Biochemist: The target is the phage head-tail adaptor from Hungatella.

Target sequence: MRNDICVLITPVPEGIEITPHETEVFCEIKSVVRSEFFAAYGVGLTPKLTININPDDYKVCIKTIGNQKYRPSQIRYDGELFTIIRAFQKNIGEMEITVR

Starting minibinder: SEELVERGFELLERLIRRDPELGRHLAFAFFVAYSPDPALQREALRAAGRAVEEAARRASSEDARRYRRIFRAFEEGYETEDFEPFVEELE

Predicted structure:
């Protein structure tokens, strides 16, 4: 059950500046899946968390300017800033975001 | 699909036991196939390509052709957003 809140952050070019578009979403914090951990760890990258959100909430965070789509690249959770390294839709109701 | 991804990682775990360097780089490239970071994807794909050529260099002619087929199917998966041929080449 999604009882937590996080902020998805999408960097969008606006003129000469890049503006972070922030969207607050409901989420559930989960452990990193074993297969994903070993895949990243094998090249020296240690995933910290998996964040489960509604795929529809993820899709509304994608910003389209002209023909370019800008996806969330960072998440703020509990005051800490994380970098998204993978965003995978497991099924119709679950989006798994792995961060470091 | 979730089933395809799970099967892919199972097969990649077996590959890691046979050729750790090749297996690790392919597994990471498969992991970041769904990353929003195109630079990370490019770096992972380049590293996987180098690992494939190194593995092919030390392998029999038959295994070298198989490794290159696997990588070609992998590159096509990035282009087509369909990794089923890659998983099939892994067996």
């Amino acid at each position: 059950m999604r009882n937590d809140i996080c902020v998805l952050i999408t960097p969008v070019p606006e003129g000469i500046e890049i503006t972070p578009h922030e969207t607050e979403v409901f989420c559930e914090i989960k452990s990193v899946v074993r297969s994903e951990f070993f895949a990243a760890y094998g090249v020296g990258l240690t995933p910290k968390l998996t964040i489960n959100i509604n795929p529809d909430d993820y899709k509304v965070c994608i910003k389209t300017i002209g023909n370019q789509k800008y996806r969330p690249s960072q998440i703020r959770y509990d005051g800490e800033l994380f970098t998204i390294i993978r965003a995978f839709q497991k099924n119709i109701g679950e989006m798994e975001i792995t961060v470091r | 699909s979730e089933e395809l991804v799970e099967r892919g990682f199972e097969l990649l775990e077996r590959l890691i036991r046979r050729d750790p360097e090749l297996g690790r780089h392919l597994a990471f490239a498969f992991f970041v196939a769904y990353s929003p970071d195109p630079a990370l994807q490019r770096e992972a794909l380049r590293a996987a390509g180098r690992a494939v050529e190194e593995a092919a260099r030390r392998a029999s002619s038959e295994d070298a052709r198989r490794y290159r087929r696997i990588f070609r199917a992998f590159e096509e998966g990035y282009e087509t957003e369909d990794f089923e041929p890659f998983v099939e080449e892994l067996e």

Structural biologist: All structures and outcomes here are computed predictions, untested by experiment.

Biochemist: Assume we mutate the binder's Ala27 to Leu, Ser35 to Met and Leu40 to Lys. Is binding predicted to drop?

Structural biologist: Yes, sharply. In the starting design, Ala27 touches target Ala39, Ser35 hydrogen-bonds to the backbone of target Ile85, and Leu40 rests against that same isoleucine. The variant has no reliable placement, so crowding or misplaced charge is only a guess.

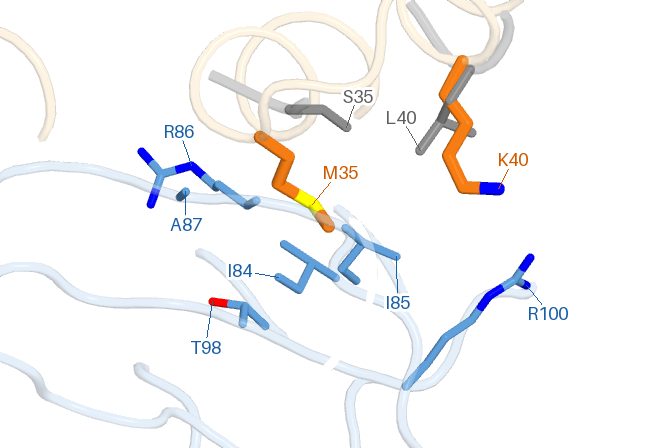
Ser35 to Met and Leu40 to Lys, overlaid on the earlier pose near target Ile84, Ile85 and Arg86, with old side chains gray, new ones orange and target residues blue. Throughout, dashed lines are the polar contacts of just the one model drawn; a bond that most other predictions lack is treated as absent in the text.

Biochemist: How would Phe28 to Glu, Phe31 to Gln and Glu81 to Gly change the interaction?

Structural biologist: They would greatly weaken predicted binding. Phe28 covers target Ala40, Val43 and Leu45, while Phe31 nestles among target residues including Ile85, Arg86 and Thr98. Glu81 makes no lasting contact. Losing both rings plausibly strips away much of the nonpolar packing.

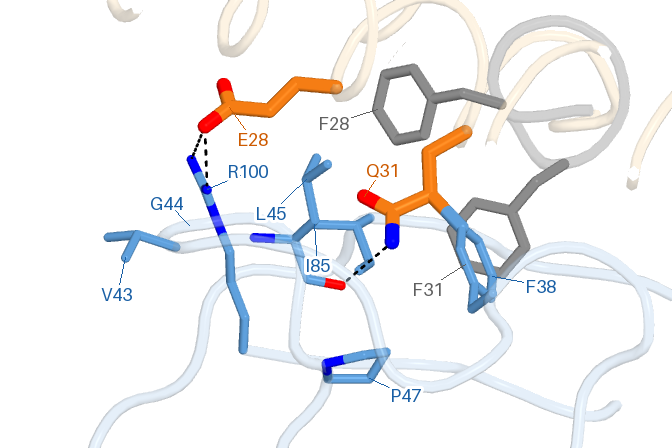
Phe28 to Glu and Phe31 to Gln, with target Phe38, Val43, Leu45 and Ile85.

Biochemist: Does Phe28 to Glu alone favour binding or disfavour it?

Structural biologist: It strongly disfavours it in the prediction. No dependable complex emerges, but a carboxylate would probably be costly to bury against target Val43 and Leu45.

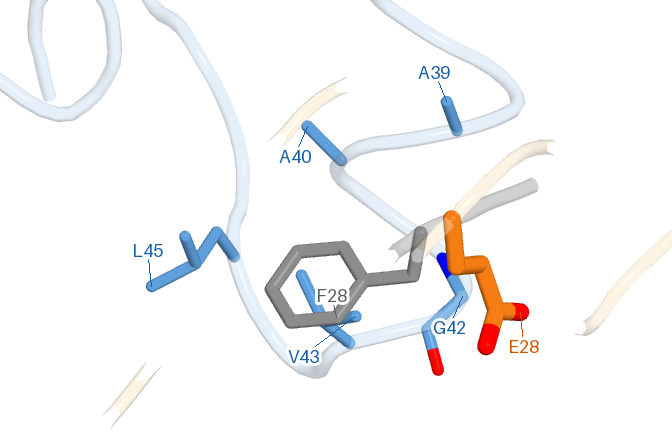
Phe28 to Glu beside target Ala40, Val43 and Leu45.

Biochemist: Suppose we introduce Val5 to Ile and His25 to Val. Is binding expected to fall?

Structural biologist: Yes, steeply. Val5 sits against target Phe88, and His25 only grazes target Val43. Those contacts don't explain so large a loss, and neither mutation can be singled out.

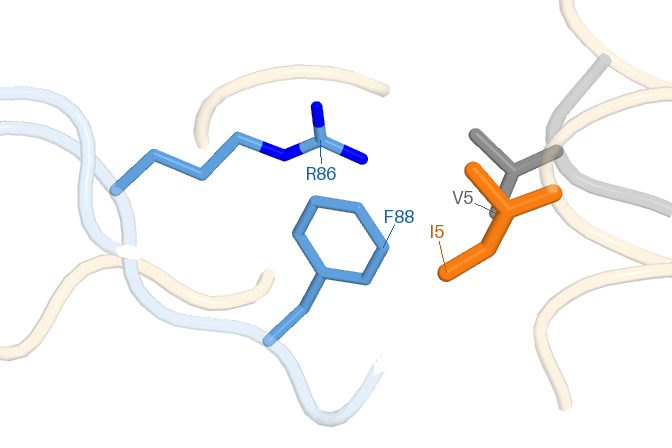
Val5 to Ile near target Arg86 and Phe88.

Biochemist: What would Gly8 to Ala, Phe31 to Tyr and Tyr34 to Asn do to the interaction?

Structural biologist: They are predicted to weaken it. Gly8 has no regular partner, but Phe31 is closely surrounded, and Tyr34 lies against target Arg86 and Phe88. An added hydroxyl at 31 may fit poorly, or the ring at 34 may be missed.

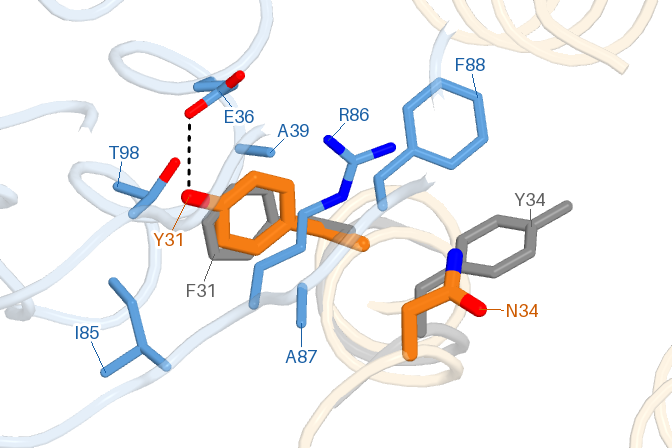
Phe31 to Tyr and Tyr34 to Asn, with target Ile85, Arg86 and Phe88.

Biochemist: Does Ser35 to Trp help binding or hinder it?

Structural biologist: It hinders predicted binding severely. The small loop serine gets close enough to hydrogen-bond to the backbone of target Ile85. An indole probably cannot fit there or reproduce that bond.

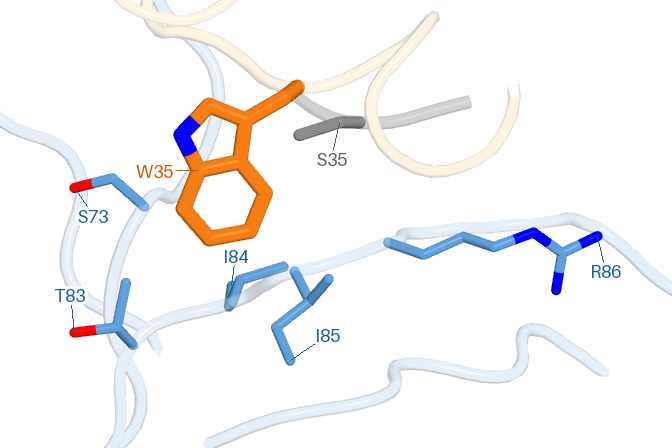
Ser35 to Trp near target Ile84, Ile85 and Arg86.

Biochemist: Assume the next step is Tyr34 to Arg. Does predicted binding drop?

Structural biologist: Yes, a long way. Tyr34 pairs backbone to backbone with target Ala87 and leans on target Arg86 and Phe88. Arginine would put positive charge beside Arg86, so repulsion is plausible, though the variant's position is uncertain.

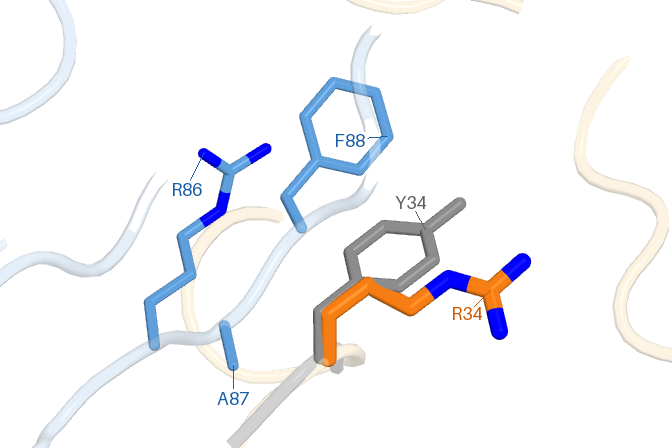
Tyr34 to Arg beside target Arg86, Ala87 and Phe88.

Biochemist: How would Val5 to Asn with Phe31 to Gln affect the interaction?

Structural biologist: The pair would weaken it, by the prediction. Polar amides replace both the valine on target Phe88 and the ring on target Ile85, Arg86 and Thr98. Either could cost hydrophobic packing.

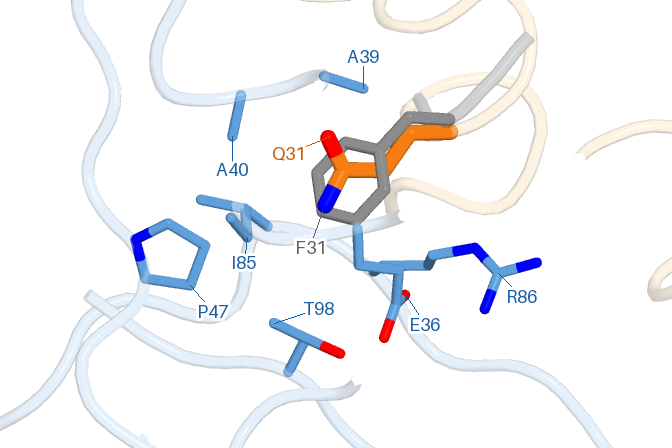
Phe31 to Gln among target Ala39, Ile85, Arg86 and Thr98.

Biochemist: Is Phe28 to Gln favourable or unfavourable?

Structural biologist: Very unfavourable for computed binding, so the starting design remains the incumbent. Glutamine is neutral, which suggests charge wasn't glutamate's only problem. With the rest of this sequence unchanged, it apparently cannot replace the ring on target Ala40, Val43 and Leu45.

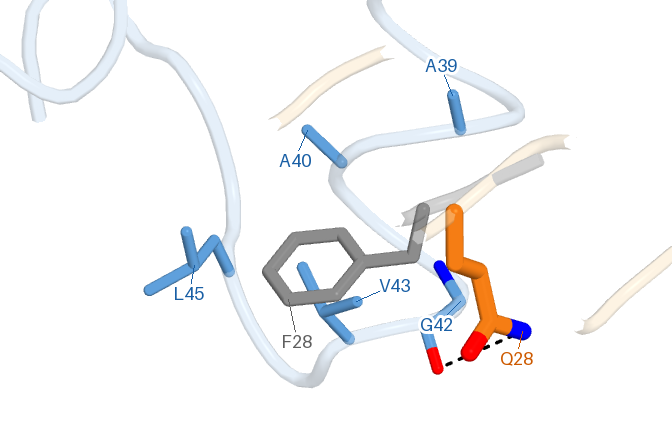
Phe28 to Gln beside target Ala40, Val43 and Leu45.

Biochemist: Suppose Arg24 to Gly and Phe28 to Gln come together. Is binding predicted to drop?

Structural biologist: No, it's predicted to rise, and both mutations enter the incumbent. Arg24 hydrogen-bonds to the backbone of target Gly42, whereas Gly24 just brushes target Tyr41. The binder shifts: Gln28 settles on target Val43 and Leu45, and binder Phe9 moves from target Ser35 to Arg34 and Phe37. Only Gly24 separates this from the previous step, so removing the arginine may permit a pose that suits glutamine.

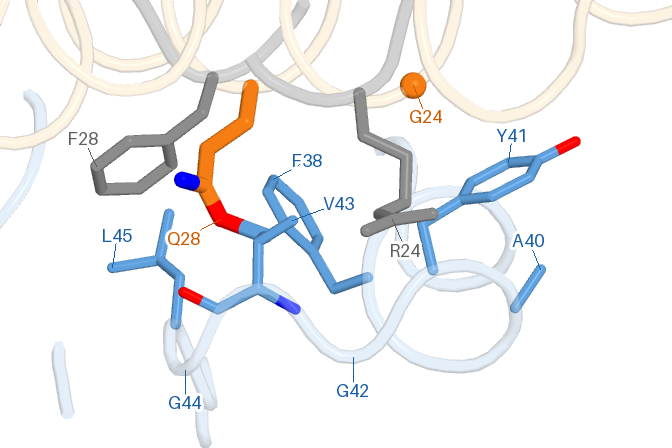
Arg24 to Gly and Phe28 to Gln, with target Tyr41, Gly42, Val43 and Leu45.

Biochemist: How would Tyr34 to Asp change the interaction now?

Structural biologist: Predicted binding would hardly change, and the incumbent keeps tyrosine. Aspartate preserves the backbone bond to target Ala87 and the contact with target Phe88, and adds a salt bridge to target Arg86. That may offset losing the ring, and it fits arginine's poor showing here.

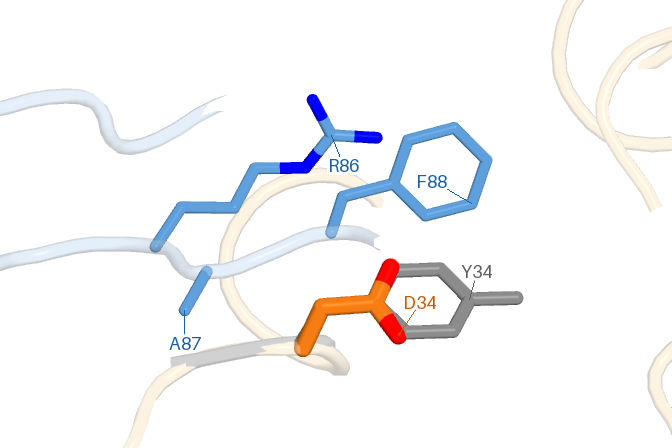
Tyr34 to Asp beside target Arg86, Ala87 and Phe88.

Biochemist: Does Leu40 to Tyr favour binding or disfavour it?

Structural biologist: It heavily disfavours modelled binding. Leu40 fits against target Leu45 and Ile85. The variant finds no convincing pose, perhaps because tyrosine is too long and rigid for that space.

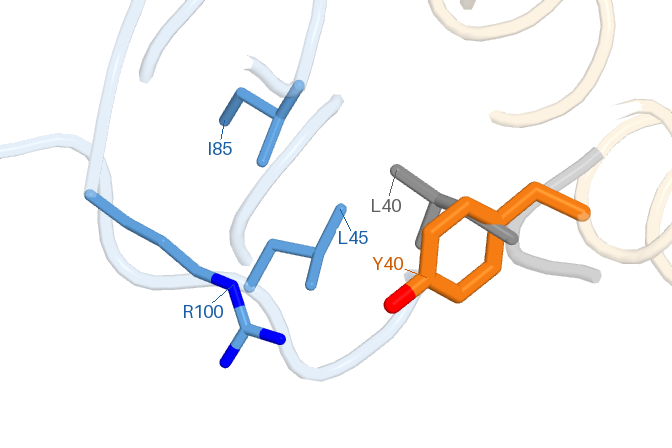
Leu40 to Tyr near target Leu45, Ile85 and Arg100.

Biochemist: Assume we change Ile16 to Ala. Should we expect weaker binding?

Structural biologist: No, it's predicted to strengthen, and Ala16 joins the incumbent. Isoleucine touches target Phe37, while alanine meets both Phe37 and Tyr41. Binder Glu13 also loses an unfavourable approach to target Glu36. The smaller side chain may let the helix seat better, although some packing by binder Phe9 and Leu40 is lost.

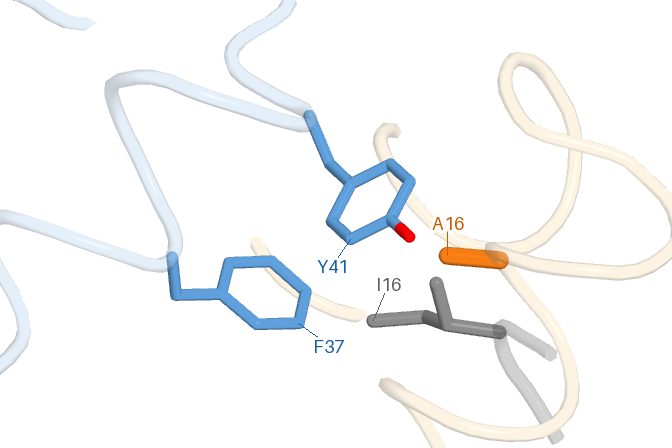
Ile16 to Ala with target Phe37 and Tyr41.

Biochemist: What would Val5 to Leu and Glu6 to His do?

Structural biologist: They would weaken predicted binding considerably. In the incumbent, Val5 touches target Phe88 and Glu6 forms a salt bridge with target Arg34. Histidine would give up that charge pairing, and leucine may fit less well, but their effects aren't separated.

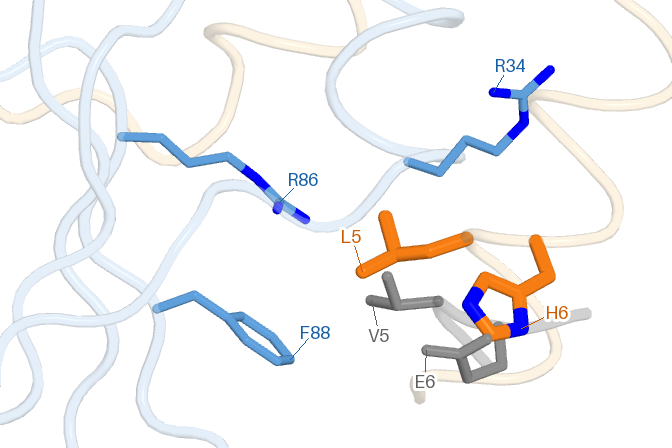
Val5 to Leu and Glu6 to His, with target Arg34, Arg86 and Phe88.

Biochemist: Do Glu2 to Met, Glu13 to Trp and Tyr34 to Phe help or hurt?

Structural biologist: Together they hurt computed binding badly. Glu2 pairs with target Lys90, Glu13 lies on target Phe37, and Tyr34 on target Phe88. The lost salt bridge or tryptophan's bulk could matter, and I can't excuse even the conservative change at 34.

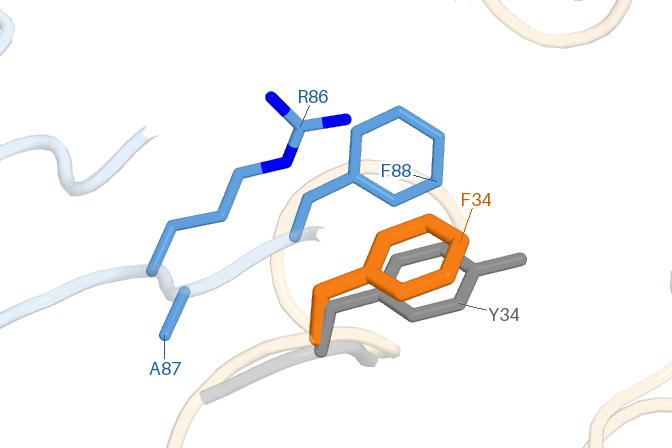
Tyr34 to Phe beside target Arg86, Ala87 and Phe88.

Biochemist: Take Glu6 to Tyr with Gln28 to Trp. Is binding predicted to fall?

Structural biologist: Yes, by a lot. Tyr6 loses the salt bridge to target Arg34 and only skims target Lys90. Trp28 spreads over target Ala39, Ala40, Val43 and Leu45, but lacks the hydrogen bond that the incumbent's Gln28 makes to the Leu45 backbone, and the binder moves. Broader packing apparently doesn't repay the lost polar interactions.

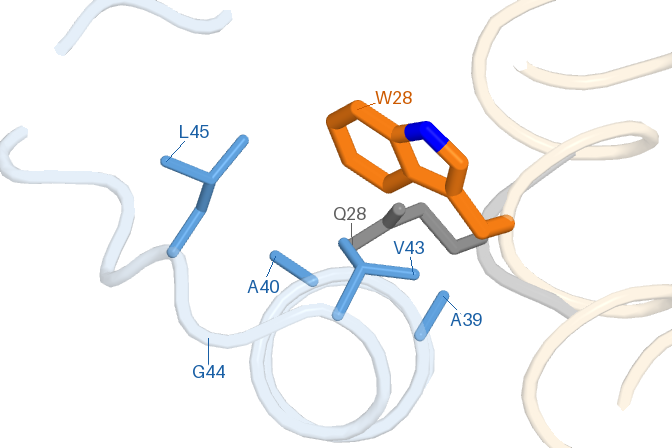
Gln28 to Trp among target Ala39, Ala40, Val43 and Leu45.

Biochemist: How would Glu2 to Lys, Phe9 to Ser and Glu21 to Met alter the interaction?

Structural biologist: It is predicted to become much weaker. Lys2 would face target Lys90 with a like charge, and Ser9 would remove the ring lying against target Arg34. Glu21 has no consistent contact. The first two are likelier causes, but there is no trustworthy pose to check.

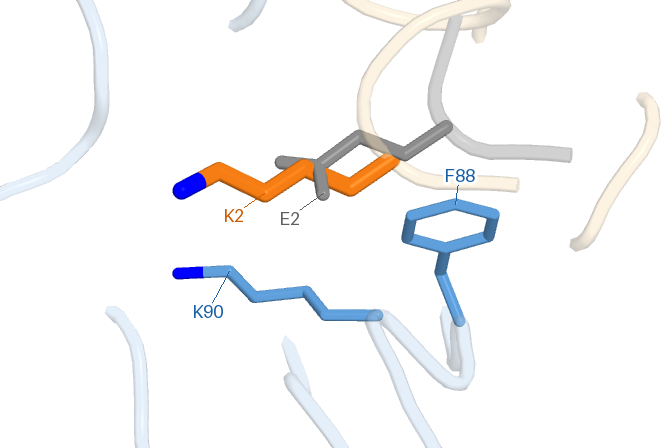
Glu2 to Lys near target Phe88 and Lys90.

Biochemist: Do Asp19 to Glu, Phe74 to Leu and Glu81 to Gly favour binding or disfavour it?

Structural biologist: They favour it in the prediction, and all three are kept. Positions 19 and 81 lie in loops and 74 in the fourth helix. None touches the target persistently before or after, so contacts don't explain the gain.

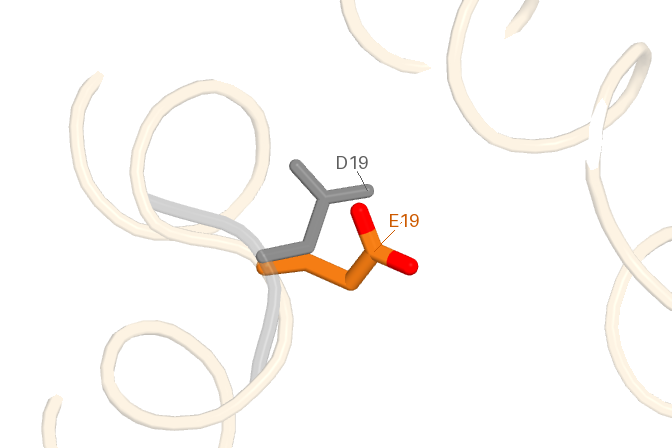
Asp19 to Glu, with no target residue close enough to draw.

Biochemist: Which design comes out best overall?

Structural biologist: That one, with far better predicted binding than the start. It carries Ile16 to Ala, Asp19 to Glu, Arg24 to Gly, Phe28 to Gln, Phe74 to Leu and Glu81 to Gly.

Its sequence: SEELVERGFELLERLARREPELGGHLAQAFFVAYSPDPALQREALRAAGRAVEEAARRASSEDARRYRRIFRALEEGYETGDFEPFVEELE

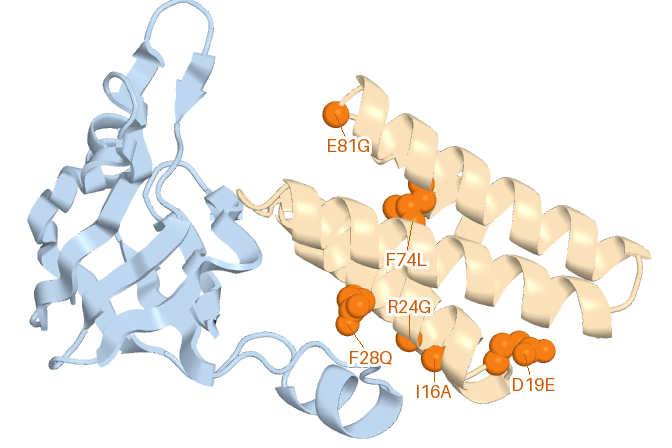
The whole final complex, with the target pale blue, the binder pale orange and side chains that differ from the start as orange spheres.

Biochemist: So what does this target want from a binder?

Structural biologist: The predictions favour a hydrophobic centre held by hydrogen bonds to the target's backbone. Binder Phe31 lies among target Val33, Phe38, Leu45, Arg86 and Thr98, with binder Val5 on target Phe88 and binder Leu40 on target Ile85. The binder's Ser35 side chain and its backbone at 31 and 34 bond to the target strand from Ile85 to Ala87. Position 34 accepts tyrosine or aspartate.

They also favour a small alanine at 16, facing target Tyr41, and glutamine at 28, bonding to target Leu45, provided glycine accompanies it at 24. The best design retains Glu2 near target Lys90, along with Glu6 and Phe9, though those are only varied alongside other mutations.

The predictions argue against bulky aromatics at 35 or 40, arginine at 34, and glutamate or glutamine at 28 while binder Arg24 remains. Every combination that replaces binder Val5 or Phe31 also fares worse, so both are best kept.